# A nanobody against Massilia TonB

A lysine on a β-strand marks this site on the target, protein TonB from Massilia: the starting nanobody both packs against it and hydrogen-bonds to its backbone. Every structure and binding outcome here comes from computation, not experiment.

Target sequence: MPDSVTTEPVVNFKSCRKPEYPPQALAAKVEGTVTLAFLVRADGTVREVVVRKTSGNASLDETARAALAKCRFQPGTVNGAPKEQWTELKYAWVPE

Starting nanobody: EVQLVESGGGLVQAGGSLRLSCVASGIFYGASRLAWYRQPPGNERDWVATIHRKRTKYADSVKGRFTVSRDNAKNTLYLQMNSLEPEDTATYYCWDRNFKIWGQGTLVTVSS

Modelled complex:
Amino acid sequence: MPDSVTTEPVVNFKSCRKPEYPPQALAAKVEGTVTLAFLVRADGTVREVVVRKTSGNASLDETARAALAKCRFQPGTVNGAPKEQWTELKYAWVPE
Amino acid sequence: EVQLVESGGGLVQAGGSLRLSCVASGIFYGASRLAWYRQPPGNERDWVATIHRKRTKYADSVKGRFTVSRDNAKNTLYLQMNSLEPEDTATYYCWDRNFKIWGQGTLVTVSS
């Protein structure tokens, strides 16, 4: 039997909602990077987002997770057919 | 896997223009502090330009000739280089300060 050919989900960055800096975290100049795992449905919508690596601040993590859950993806495929798959993206919180 | 990939380098005559691109995968550029550096042959890597949100800064040697910009919809950093001079010959690198990652570089050669 031939091996399966898979492709990973690819985010459409234009579709993503911009996370808004939580006001208390911005005032305190709290920054950090968060790693998010996205479970991307076969239709390109996100079923679930989990924080895989914390920024060190729960408010920053949750804000990024909730906003970026609205991103659309080109779904992953198995032998050319769309299939639900995980993918990982990192986000940097940088105060002004 | 986080990668930054530069493109758009090549050979150009003095006075010409090039646009360099740096596409990120595995990260959102978003609010990252991003920069272009260049390394002339046989020399150290020199700072060229920085962009953070809407604020830009340039090395004196490129002010008025180079423009840094970003397109978050494409997760891409750009460097528009006009009025190129032979002294601009270098390998150009993009840098994401927040993730501390360099691209692999793209060679720009400006002939007289």

Numbering runs sequentially along each chain, not by an antibody scheme. The lysine is target Lys90, and its backbone pairs with binder Gly26 and Phe28 in CDR1. The Phe28 ring sits among hydrophobic target side chains, CDR2 reaches target Val94 and Glu96, and CDR3 lies over target Thr33 and Ala92. Each candidate is compared with the parent sequence, the best design up to that point.

## 1. Arg33→Tyr

With Arg33→Tyr in CDR1, the binder's hold on the target is predicted to loosen. Arginine forms a salt bridge with target Glu31 and packs against target Val94. Tyrosine is uncharged and only grazes the valine, so it seems to replace neither role. Arg33 stays.

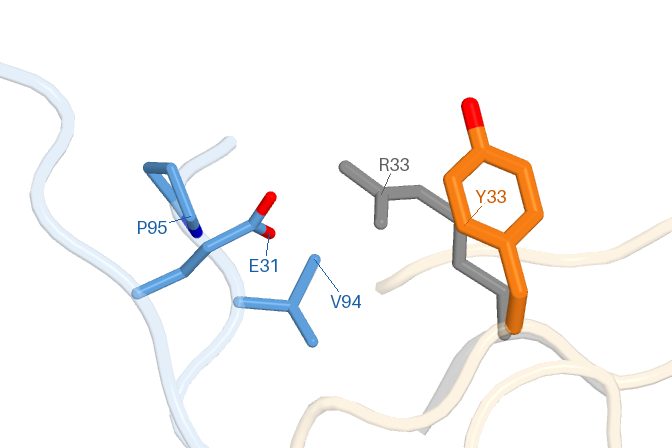
Arg33→Tyr, with the old side chain gray, the new one orange, and target Glu31, Val94 and Pro95 blue. These views use one predicted model apiece and draw its polar contacts as dashes; the text goes by what most predictions agree on, which may be fewer bonds.

## 2. Ile27→Trp

This candidate tries Ile27→Trp in CDR1; binding drops sharply, per model. Isoleucine rests against target Lys90, whereas the tryptophan variant cannot be placed reliably. The large ring may not fit, but that is a guess without a dependable structure. Ile27 stays.

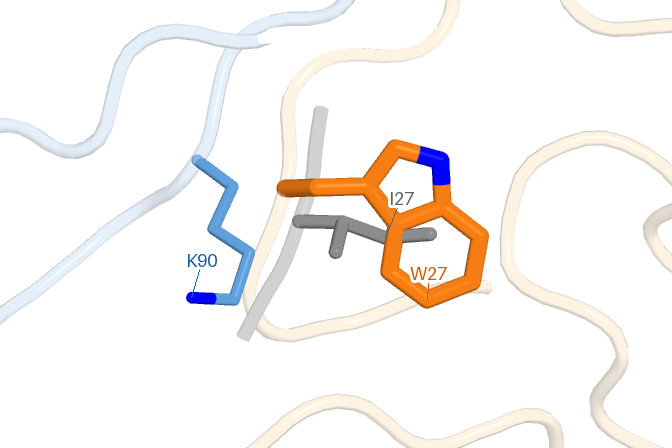
Ile27→Trp beside target Lys90.

## 3. Arg33→Pro

The Arg33→Pro variant is predicted to engage the target far less strongly than the parent sequence. Proline keeps neither of arginine's contacts, with target Glu31 and Val94. Binder His52 and Arg53 also let go of Val94, and binder Asn98 leaves target Ala92. Proline restricts the backbone and lacks an amide hydrogen, which may explain why the damage spreads. The change is dropped.

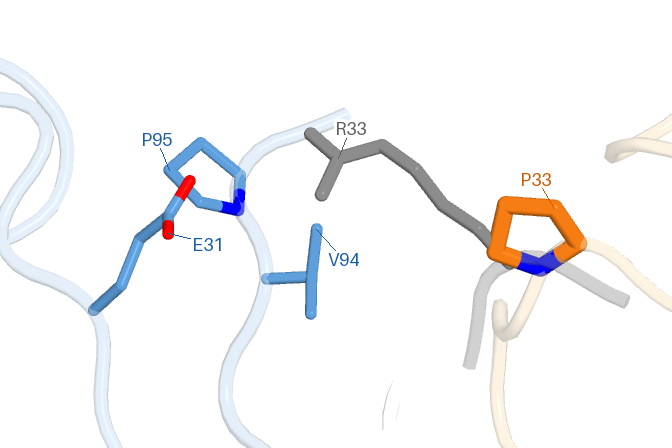
Arg33→Pro with target Glu31, Val94 and Pro95.

## 4. Phe99→Leu

Provided Phe99→Leu is present in CDR3, the binder's grip is expected to weaken. The phenyl ring spans target Thr33, Lys90, Tyr91 and Ala92, while leucine reaches only Thr33. Both are hydrophobic, so the broad, flat shape is probably what suits this strand surface. Phe99 stays.

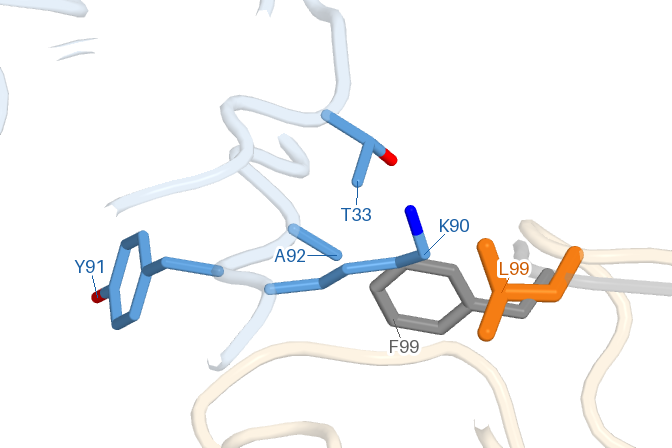
Phe99→Leu with target Thr33, Lys90, Tyr91 and Ala92.

## 5. Ile27→Asp

Ile27→Asp is tried in CDR1; modelled binding falls steeply. Isoleucine's packing against target Lys90 gives way to a structure too uncertain to interpret. An acid might seem a natural partner for lysine, but this position may instead need to cover the lysine's hydrocarbon stem. The parent sequence stands.

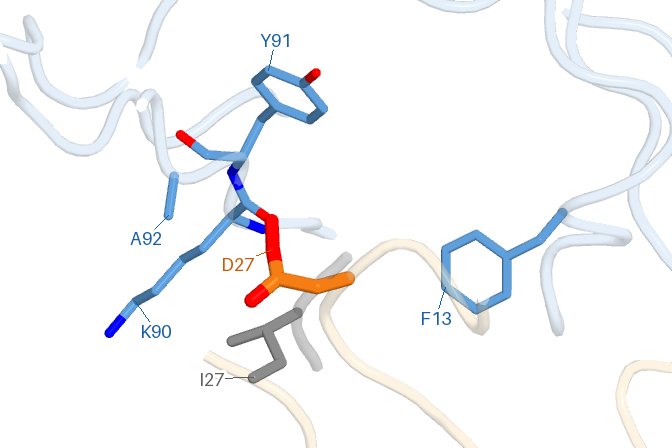
Ile27→Asp with target Phe13, Lys90, Tyr91 and Ala92.

## 6. Arg33→Lys

The Arg33→Lys variant engages the target less strongly than the parent sequence, by prediction. Lysine keeps the charge but holds neither target Glu31 nor Val94. Binder Asn98 picks up Val94, while binder His52 and Arg53 lose it. Charge alone appears insufficient, and arginine's longer reach and flat guanidinium group probably matter. Arg33 is retained.

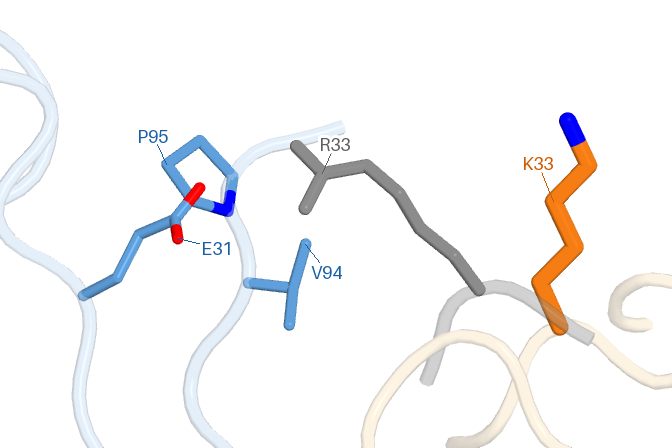
Arg33→Lys near target Glu31, Val94 and Pro95.

## 7. Ala31→Gly

With Ala31→Gly in CDR1, the predicted hold tightens. Alanine packs against target Val94, whereas glycine only brushes target Ala92 and Val94. Lighter contact does not explain the gain, though glycine's backbone freedom might let the loop settle more comfortably. Gly31 enters the parent sequence.

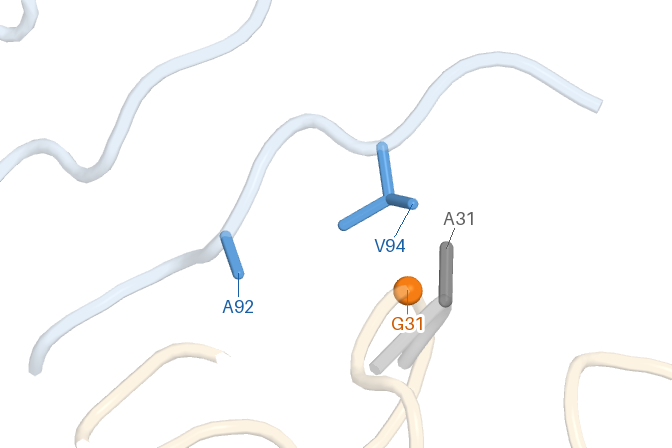
Ala31→Gly with target Ala92 and Val94.

## 8. Ile27→Lys

This candidate carries Ile27→Lys; computed binding drops by a wide margin. Like isoleucine, the new lysine lies against target Lys90. Binder Glu1 gains a salt bridge to Lys90, but binder Phe99 loses target Tyr91. Putting a flexible, positive side chain beside another lysine, in place of a branched apolar one, plausibly costs more than the bridge returns. Ile27 stays.

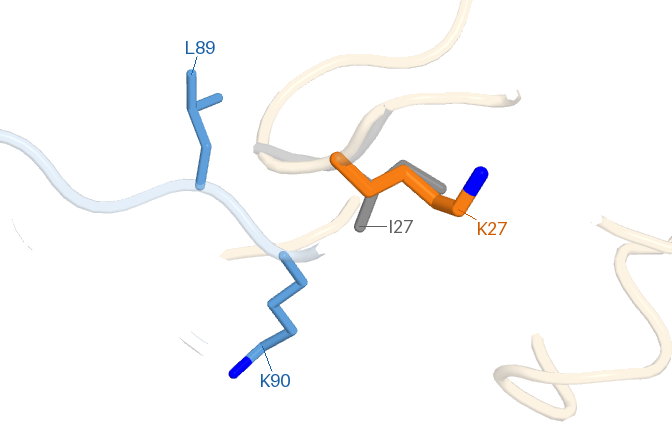
Ile27→Lys with target Leu89 and Lys90.

## 9. Phe99→Ile

The Phe99→Ile variant is expected to bind less strongly than the parent sequence. Isoleucine keeps target Thr33 but gives up Lys90, Tyr91 and Ala92, just as leucine does. Contact gained between binder Phe28 and target Cys16 does not compensate. The ring's coverage again seems to be what is missing, and Phe99 stays.

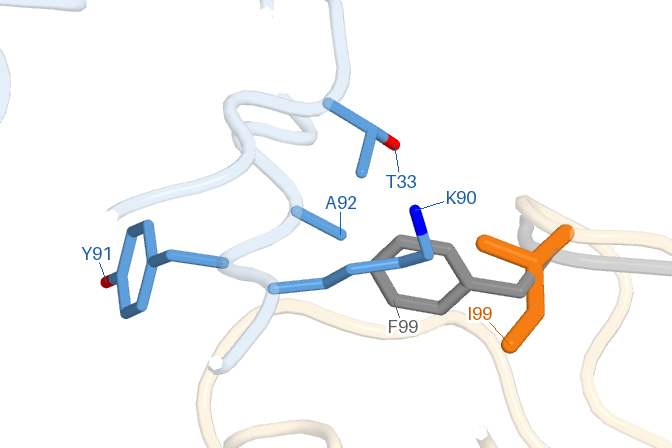
Phe99→Ile with target Thr33, Lys90, Tyr91 and Ala92.

## 10. Phe28→Leu

Once Phe28→Leu is present in CDR1, the modelled hold loosens greatly. Phenylalanine nestles among target Phe13, Phe38, Leu68, Cys71, Leu89 and Tyr91. Leucine keeps the backbone hydrogen bond to target Lys90 and adds target Val11, but no longer reaches Phe38 or Cys71. The smaller side chain probably underfills this hydrophobic pocket. Phe28 is retained.

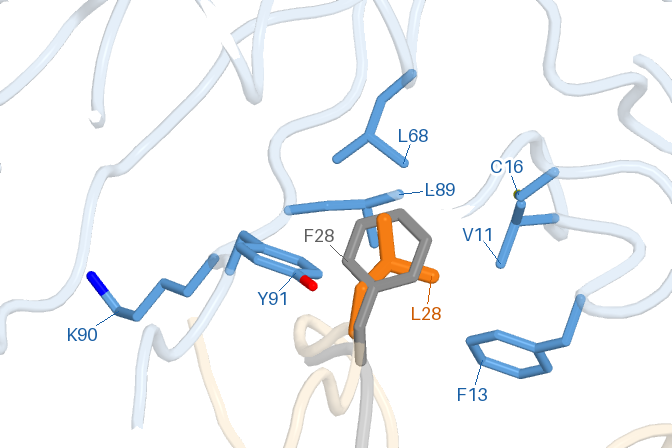
Phe28→Leu among target Val11, Phe13, Cys16, Leu68, Leu89, Lys90 and Tyr91.

## 11. Arg53→His

Arg53→His is tried in CDR2; binding rises, per model. Both residues hydrogen-bond to the backbone of target Val94 and pack against target Glu96, but arginine also puts positive charge near target Lys18. Mostly neutral histidine likely relieves that repulsion. Binder His52 also gains a hydrogen bond to the backbone of target Pro95, and binder Phe28 picks up target Cys16. His53 is carried forward.

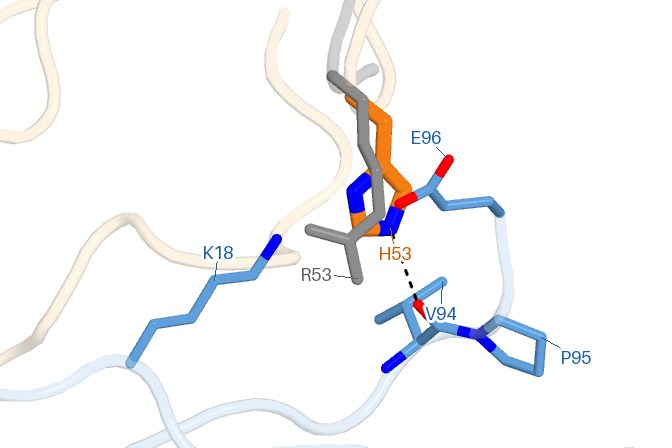
Arg53→His with target Lys18, Val94, Pro95 and Glu96.

## 12. Arg33→Pro

The Arg33→Pro variant, now built with Gly31 and His53, is predicted to engage far less strongly than the parent sequence. Arginine's contacts with target Glu31 and Val94 vanish again. Binder His52 loses target Pro95 and binder Phe99 loses target Tyr91, although binder Asn98 gains a hydrogen bond to target Thr33. Proline seems just as unsuitable in this background, and Arg33 stays.

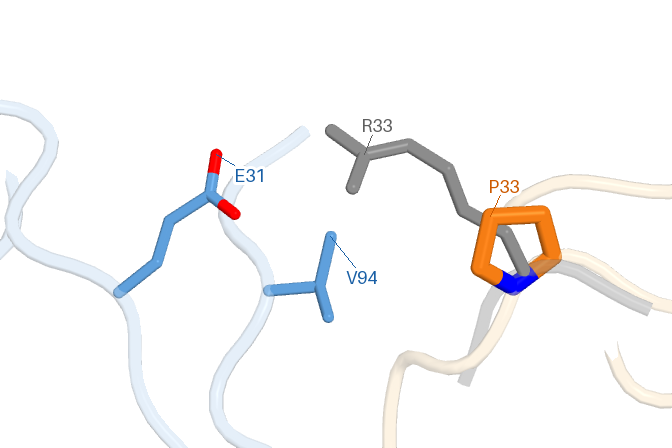
Arg33→Pro with target Glu31 and Val94.

## 13. Ile27→Val

With Ile27→Val in place, the binder's hold is expected to slacken. Both residues lean on target Lys90, so the contacts offer no clear cause. Valine is branched and apolar but one carbon smaller. Its milder penalty, compared with tryptophan, aspartate and lysine, suggests that both size and apolar character count. The change is not kept.

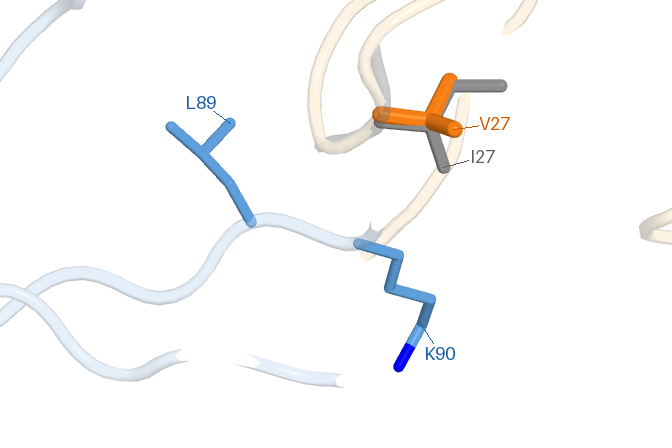
Ile27→Val beside target Leu89 and Lys90.

## 14. Tyr29→Leu

This candidate tries Tyr29→Leu in CDR1; computed binding strengthens. Neither residue makes lasting contact with the target, so the interface does not explain the result. An indirect effect on the loop that presents neighbouring Phe28 is possible. Leu29 joins the parent sequence.

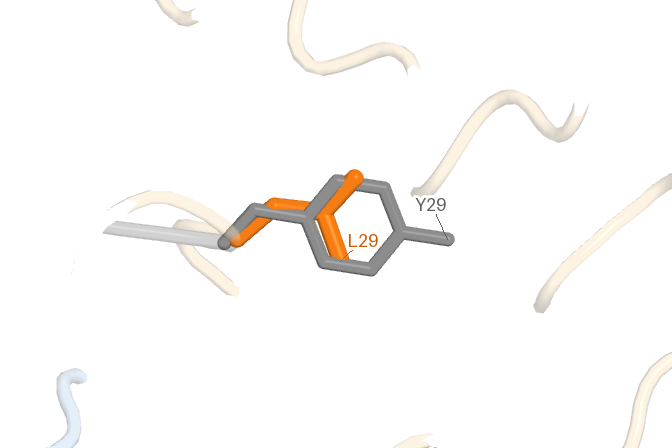
Tyr29→Leu, with no target residue close enough to be drawn.

## 15. Asn98→Tyr

The Asn98→Tyr variant, changed in CDR3, binds less strongly than the parent sequence in the model. Asparagine touches only target Ala92. Tyrosine adds packing against target Gly32, Thr33 and Val94, plus a hydrogen bond to the Gly32 backbone. However, binder Arg33 loses its salt bridge to target Glu31, and binder Phe99 loses target Tyr91. The bulky ring appears to displace contacts worth more than those it makes. Asn98 stays.

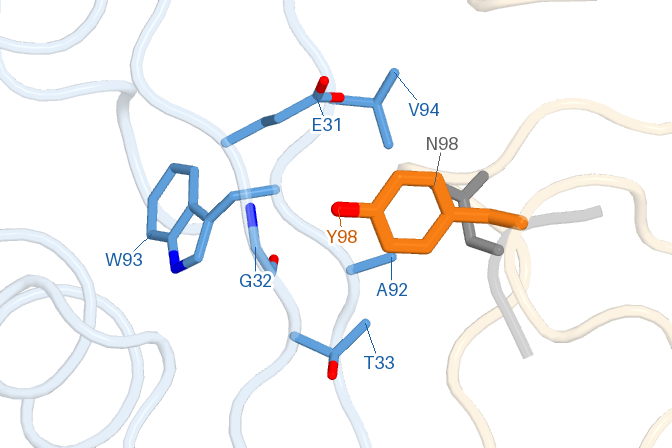
Asn98→Tyr with target Glu31, Gly32, Thr33, Ala92, Trp93 and Val94.

## 16. His53→Ala

With His53→Ala in CDR2, the predicted hold stays about the same. Alanine still packs against target Glu96 but lacks histidine's hydrogen bond to the backbone of target Val94. That bond therefore seems dispensable, which supports charge removal as the reason for histidine's edge over arginine. The parent sequence keeps His53.

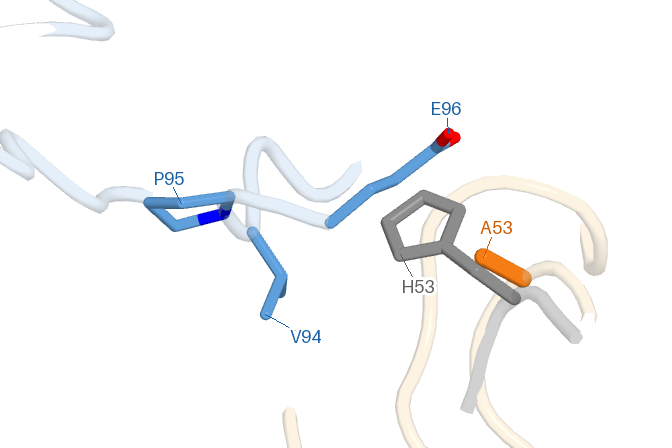
His53→Ala with target Val94, Pro95 and Glu96.

## The resulting design

The best design overall is candidate 14, which combines Tyr29→Leu, Ala31→Gly and Arg53→His. It is predicted to bind far better than the starting nanobody, and its interface is modelled with confidence.

Final sequence: EVQLVESGGGLVQAGGSLRLSCVASGIFLGGSRLAWYRQPPGNERDWVATIHHKRTKYADSVKGRFTVSRDNAKNTLYLQMNSLEPEDTATYYCWDRNFKIWGQGTLVTVSS

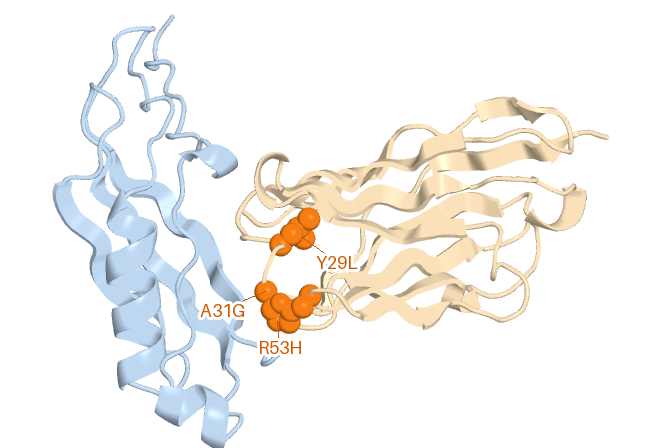
The whole final complex, with the target pale blue, the binder pale orange, and side chains that differ from the start as orange spheres.

## What this target wants

The predictions favor a binder whose CDR1 backbone pairs with target Lys90, with a branched apolar residue of isoleucine's size at position 27. They favor aromatic rings at binder positions 28 and 99, one filling the pocket around target Phe13 and Leu68, the other covering target Thr33 and Lys90 to Ala92. At binder position 33 they prefer arginine, which reaches both target Glu31 and Val94.

Around this core, the predictions favor glycine at binder position 31 and leucine at 29, for reasons the contacts leave open. Near target Lys18, binder position 53 does better with a largely uncharged residue, histidine and alanine serving about equally.

The changes to avoid, by prediction, are charge or a large ring at binder position 27, proline at 33, and aliphatic replacements at 28 or 99. Tyrosine at 98 is also disfavored: added contacts need not help when the Arg33 salt bridge and part of the Phe99 packing are lost along the way.